Mutational analysis of a nanobody against a DUF493 domain-containing protein

The target is a DUF493 domain-containing protein from Spirochaetota.

Target sequence: MIPGLTSDTIEFPVSYTLKVIMETSKGDENNINFITEVLIAMNIPFSNWSKKKSGEGKYTSYSVDITVETLIILRLLYTEIKANPDVKFAI

Starting nanobody, numbered sequentially like the target: QVQLVETGGGLVQPGGSLKLSCAASGSVSSINLMGWYRQAPGKQRELVATMLSSGGSESEDSVKGRFTISRDNAKNTVYLQMNSLKPEDTAVYYCNARNRYSPNERYWGQGTQVTVSS

Here is the predicted structure of the unmutated complex.
């Protein structure tokens, strides 16, 4: 995530690593499927998944490389990701 | 195949309002993202607003507070309510729909002219 962004500071298309921090309890398959379905719904190409558990294991950070065509789609992506109550942060 | 038909364009004075409609027909079950683009003379087509079938939506900063996208999933129809129109909103407005599983399949309407002029 690139917090505090304005359209004046980013050239589109933009490629970067999306990081989504989620509650571990639902399991990796469930959590990755959620993120994947959001990306597919918006036609956002993605590759190179990785994951890392947070300190006490309550949260898992999922990382995936994405390319987003416009600021409008970028904002919609984060709104949809954050709408899931199991998501702690998306960056 | 998906067909998109836009209606609602026209000539209005600055400060006026129009409501655009776009009805989708054909193989509509895989369409998730629908939206509105516009193209002014000599400019590139730009995304104005977009909406998921689940209800999430987003719009261009220059139209926030003035334009509202909405959708009737039962009718496979997306709307753009345009208020407080300015001359710079003058453009051909195009409806767009995208297939969830075939991202290169983008469907376009014929376009509807919106002209804001005194």
């Amino acid at each position: 995530m690139i917090p505090g962004l304005t359209s004046d500071t980013i050239e589109f298309p933009v490629s970067y690593t999306l990081k989504v921090i989620m509650e571990t309890s639902k399991g990796d398959e469930n959590n990755i499927n959620f993120i994947t379905e959001v990306l597919i719904a918006m036609n956002i190409p993605f590759s190179n998944w990785s994951k890392k558990k947070s300190g006490e294991g309550k949260y898992t950070s999922y990382s995936v490389d994405i390319t987003v065509e416009t600021l409008i789609i970028l904002r919609l992506l984060y709104t949809e990701i954050k709408a899931n109550p199991d998501v702690k942060f998306a960056i | 195949q998906v067909q998109l038909v836009e209606t609602g364009g026209g000539l209005v004075q600055p400060g006026g309002s129009l409501k655009l409609s776009c009805a989708a027909s054909g193989s509509v079950s895989s369409i998730n993202l629908m939206g509105w683009y516009r193209q002014a003379p000599g400019k590139q087509r730009e995304l104005v607003a977009t909406m998921l079938s689940s209800g999430g939506s987003e719009s261009e900063d220059s139209v926030k507070g003035r334009f509202t996208i909405s959708r009737d999933n039962a009718k496979n129809t997306v709307y753009l309510q345009m208020n407080s129109l300015k001359p710079e909103d003058t453009a051909v407005y195009y409806c767009n729909a995208r297939n969830r599983y075939s991202p290169n399949e983008r469907y376009w309407g014929q376009g509807t002219q919106v002209t804001v002029s005194s």

None of these binders has been made or assayed, and all structures and binding effects are computed predictions.

For L52->R with G56->N, both in CDR2, the predicted binding outlook is strongly negative. In the starting nanobody, L52 lies against target A41, M42, L76 and E80, while G56 grazes the last two. The variant cannot be placed reliably on the target, possibly because arginine brings a charge to a largely nonpolar patch. The starting nanobody remains the template, the best design so far on which each variant is built.

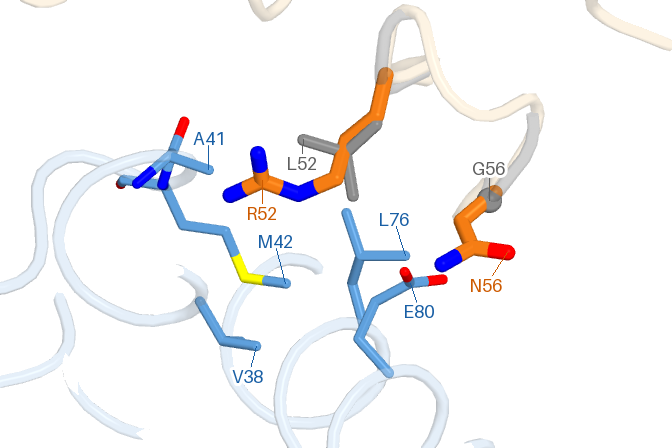
L52->R and G56->N are overlaid on the template's pose near target A41, M42, L76 and E80, with old side chains gray, new ones orange and target residues blue. Throughout, dashed lines are the polar contacts of just the one model drawn; only those that persist from model to model count as bonds in the text.

With N32->L in CDR1 and P103->I in CDR3, the nanobody is predicted to bind much more loosely. N32 originally brushes target A41, and P103 rests on target N43. No dependable complex emerges, so the pair is dropped without showing which mutation is responsible.

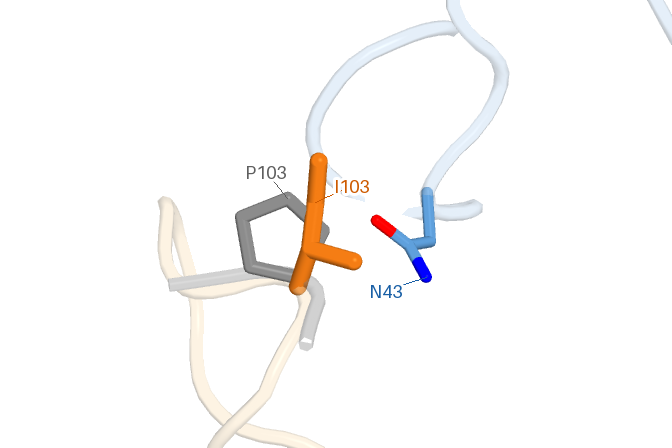
P103->I is shown beside target N43.

Applied to the template, L52->A with S57->L strongly disfavors predicted binding and leaves the binding mode unresolved. Alanine is probably too short to cover the target surface around M42 and L76 as leucine does. The mutation of S57, which only skims target L76, may also contribute. Neither is kept.

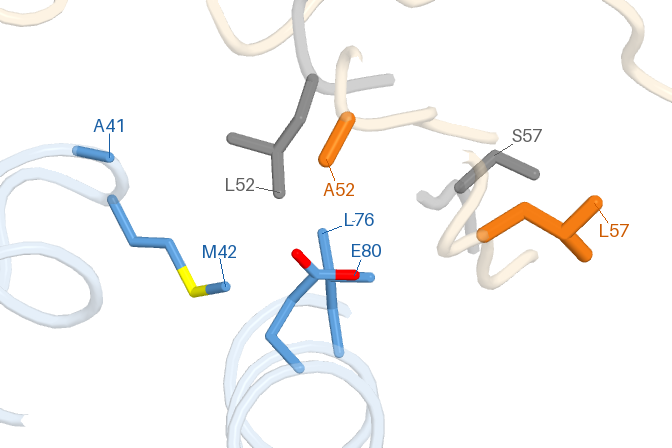
L52->A and S57->L are shown with target A41, M42, L76 and E80.

G56->F with R98->L is expected to weaken the complex and is not retained. In the template, CDR3 residue R98 leans on target N43 and forms a salt bridge with target E69. Leucine cannot supply that charge, and phenylalanine adds bulk near target L76 and E80. Either could matter, but the variant's placement is too uncertain to tell.

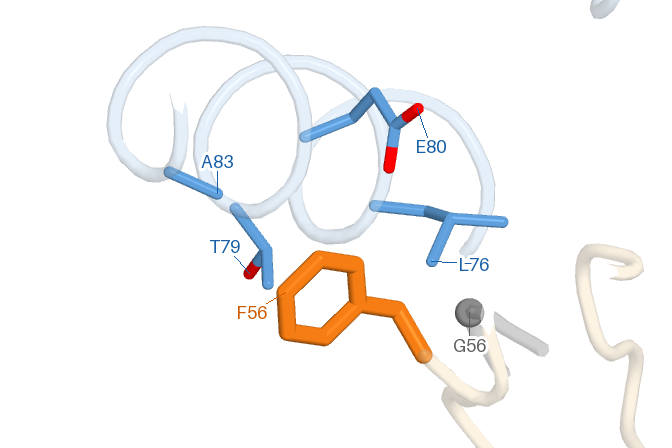
G56->F is shown with target L76, T79, E80 and A83.

In the P103->V variant, the binder's modelled hold on the target is much stronger. Proline contacts only target N43, whereas valine also reaches P45 in the same loop, and binder S102 gains a backbone hydrogen bond to N43. A compact nonpolar side chain suits the ring of P45, and removing the binder's proline may also let the CDR3 backbone settle more favorably. This variant becomes the template.

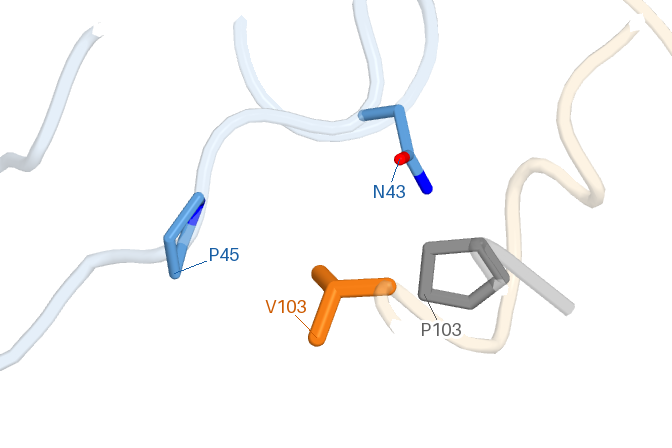
P103->V is shown with target N43 and P45.

The computed outlook for E58->F with V103->E is much poorer than for the new template. E58 in CDR2 lies along target I72 and R75, where a rigid ring may fit badly, while glutamate at binder position 103 puts a charge where valine meets target N43 and P45. No reliable structure separates these explanations, and the template stands.

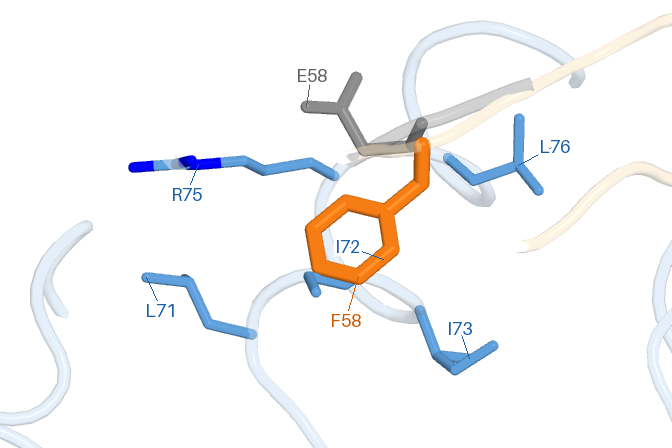
E58->F is overlaid on the template's pose near target I72, R75 and L76.

Carrying L33->I, the nanobody is predicted to bind far more loosely. L33 in CDR1 sits against target M42, and the variant has no well-defined bound position. Isoleucine matches leucine in size but branches closer to the backbone, which suggests that shape matters here as well as hydrophobicity. Leucine stays.

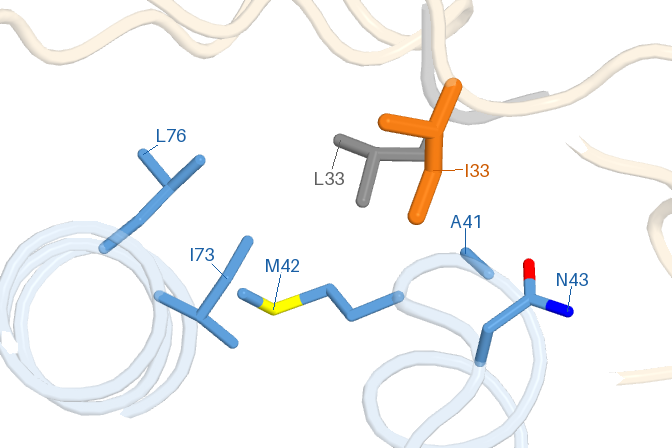
L33->I is shown with target M42 and nearby A41, N43, I73 and L76.

Introducing E58->M with S102->V strongly disfavors binding in the model. Methionine keeps the contacts with target I72 and R75 and adds L76, and V102 preserves the backbone hydrogen bond to target N43. Binder R98 gains a hydrogen bond to the backbone of target M42 and a contact with I73. Binder N104 gains a backbone hydrogen bond to target N43, while V103 loses its contact there. These changes, mostly gains, do not explain the decline. Both mutations are discarded.

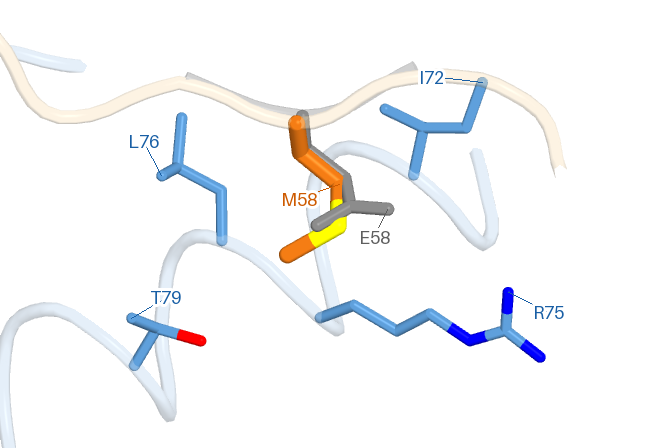
E58->M is shown with target I72, R75, L76 and T79.

N32->Y is expected to weaken the complex greatly. In the current template the asparagine fits against target A41, but with tyrosine no trustworthy arrangement is found. The ring may be too large for this spot, and N32 is retained.

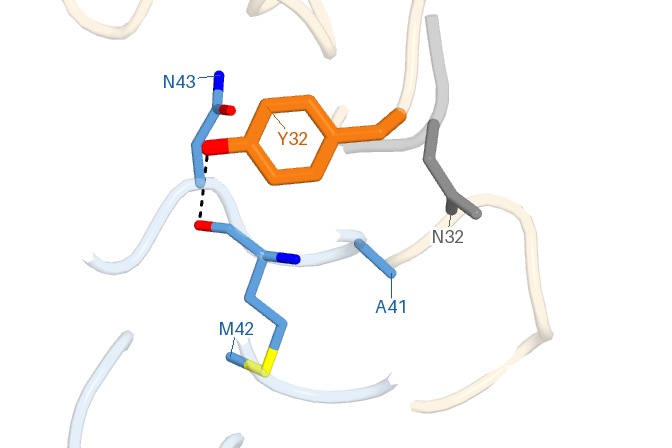
N32->Y is shown with target A41, M42 and N43.

In the variant combining S57->G and V103->A, the predicted hold is much weaker. Alanine lacks the branches with which valine reaches target N43 and P45. S57 has little contact with target L76, but glycine there could loosen CDR2. Both readings are tentative because the complex is poorly defined, and the template is unchanged.

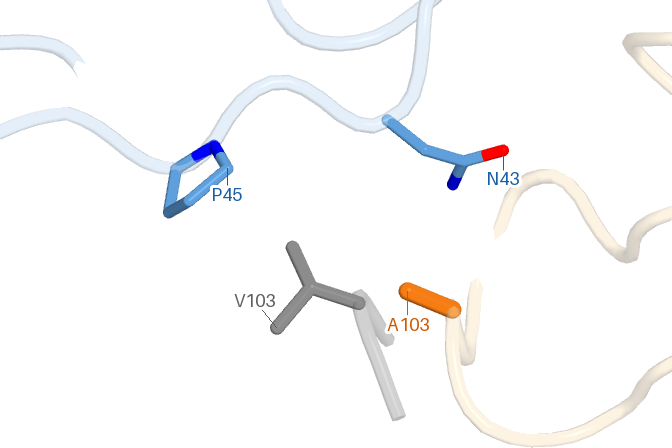
V103->A is shown with target N43 and P45.

For G56->S, the predicted outlook is strongly negative. Where glycine hardly meets target L76 and E80, serine forms a hydrogen bond to E80, as does binder S54. In CDR3, however, S102 loses its backbone hydrogen bond to target N43, and V103 leaves target P45. The new CDR2 bonds may shift the binder at the expense of its fit on this loop. The serine is not adopted.

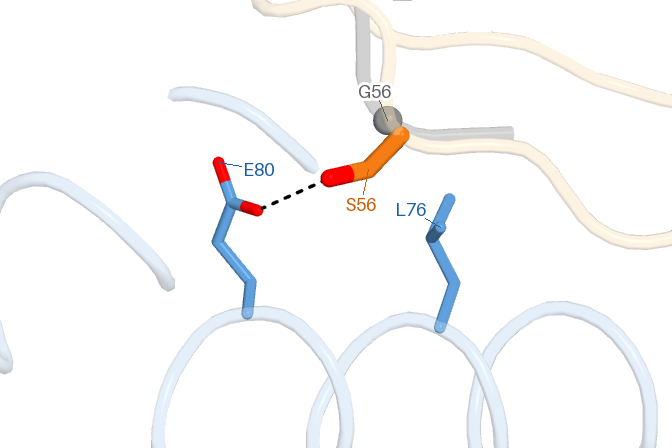
G56->S is shown with target L76 and E80.

With R106->E in CDR3, the nanobody is computed to bind much less tightly. Arginine forms a salt bridge with target E69, whereas glutamate makes no lasting target contact. Beyond removing an attraction, the charge reversal probably introduces repulsion from E69. The mutation is set aside.

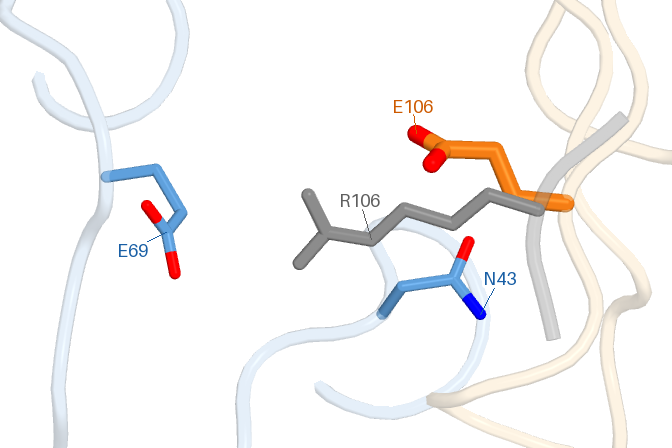
R106->E is shown with target N43 and E69.

Applied to the template, G56->Y heavily disfavors predicted binding. A large ring replaces a residue with no side chain next to target L76 and E80, and no credible complex results. Every variant replacing G56 fares worse, including the one with a small serine, so limited room or a need for glycine's backbone flexibility is plausible. Glycine stays.

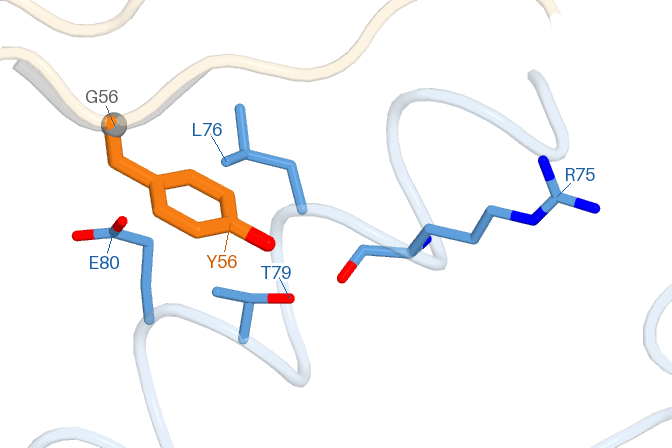
G56->Y is overlaid on the template's pose near target R75, L76, T79 and E80.

L33->F is expected to destabilize the complex severely and is rejected. Leucine's contact with target M42 gives way to an uncertain binding mode. Together with the isoleucine result, this suggests a close steric fit that other nonpolar side chains do not readily reproduce.

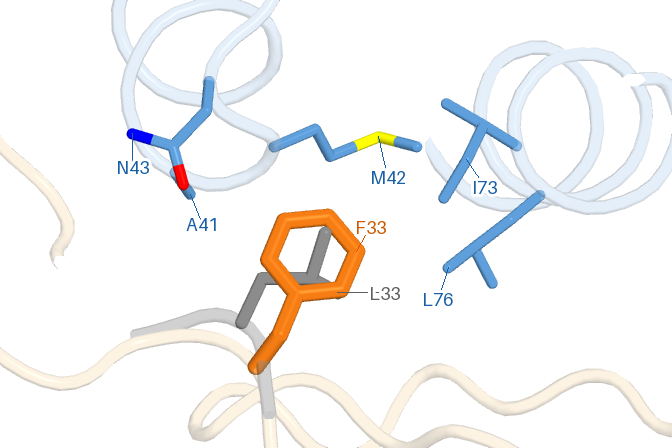
L33->F is shown with target A41, M42, N43, I73 and L76.

In the variant with R98->G and R106->K, the modelled hold on the target is stronger. R98 had packed against and hydrogen-bonded to target N43, which glycine only grazes. Both arginine salt bridges to target E69 disappear, K106 finds no stable partner on the target, and binder S102 loses its backbone hydrogen bond to N43. The contacts do not account for the improvement, and neither mutation can be credited alone. The E69 salt bridges appear dispensable in this combination, consistent with R106->E suffering mainly from its negative charge. Both mutations enter the template.

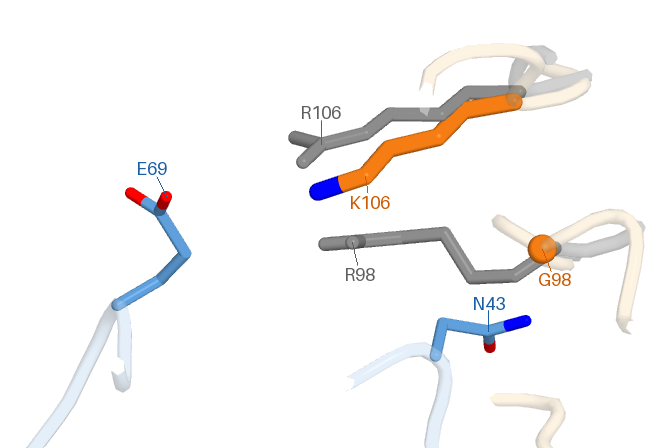
R98->G and R106->K are shown with target N43 and E69.

The predicted outlook for G98->D is negative. Aspartate makes fuller contact with target N43 than glycine does, but binder N99 loses its backbone hydrogen bond to N43, and binder R100 loses its salt bridge with target E37. The added acid may displace the adjoining stretch of CDR3. The template keeps G98.

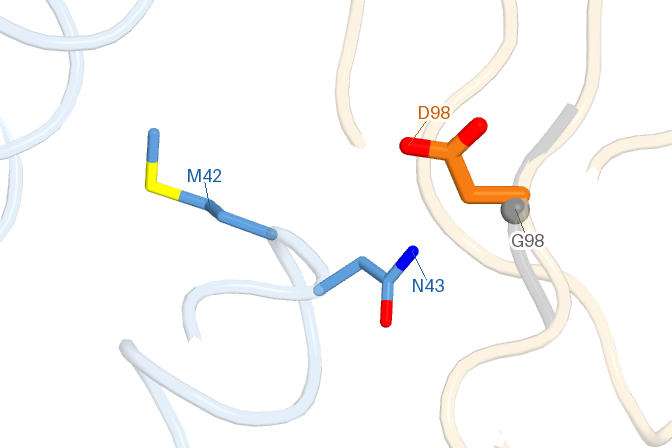
G98->D is shown with target M42 and N43.

The best design overall carries R98->G, P103->V and R106->K, all in CDR3. It is predicted to bind far better than the starting nanobody, and its interface is modelled with confidence.

Final sequence: QVQLVETGGGLVQPGGSLKLSCAASGSVSSINLMGWYRQAPGKQRELVATMLSSGGSESEDSVKGRFTISRDNAKNTVYLQMNSLKPEDTAVYYCNAGNRYSVNEKYWGQGTQVTVSS

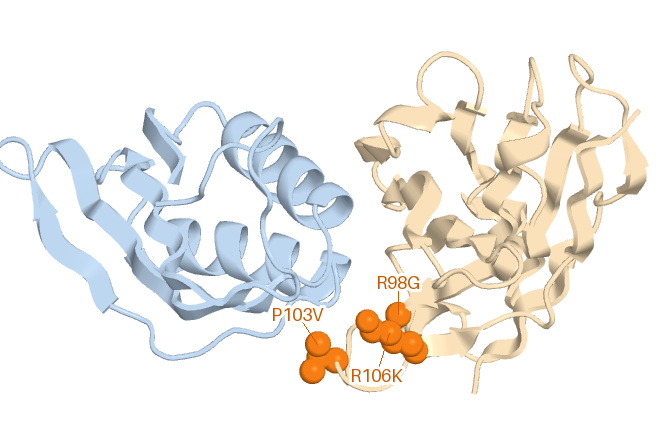
The final complex is shown with the target pale blue, the binder pale orange and the R98->G, P103->V and R106->K sites as orange spheres.

The predictions favor a binder that covers the target's helical surface with well-fitting aliphatic side chains: L33 on target M42, L52 on target A41, M42, L76 and E80, and framework L47 on target I72 and I73. Around them, binder N32 meets target A41, binder E58 lies along target I72, R75 and L76, and binder D61 pairs with target R75. At the target's N43 and P45 loop, the clearest preference is for valine at binder position 103. Nearby, the best design keeps the backbone hydrogen bond from N99 to target N43 and the salt bridge from R100 to target E37, and combines glycine at 98 with lysine at 106.

The predictions argue against replacing binder L33 or G56, putting tyrosine at 32, or placing an acid at 98 or 106. Replacing L52 or E58 also looks unfavorable, although that evidence comes only from paired mutations. Additional contacts do not by themselves improve predicted binding, particularly when they come at the cost of those made by binder N99, R100 or V103.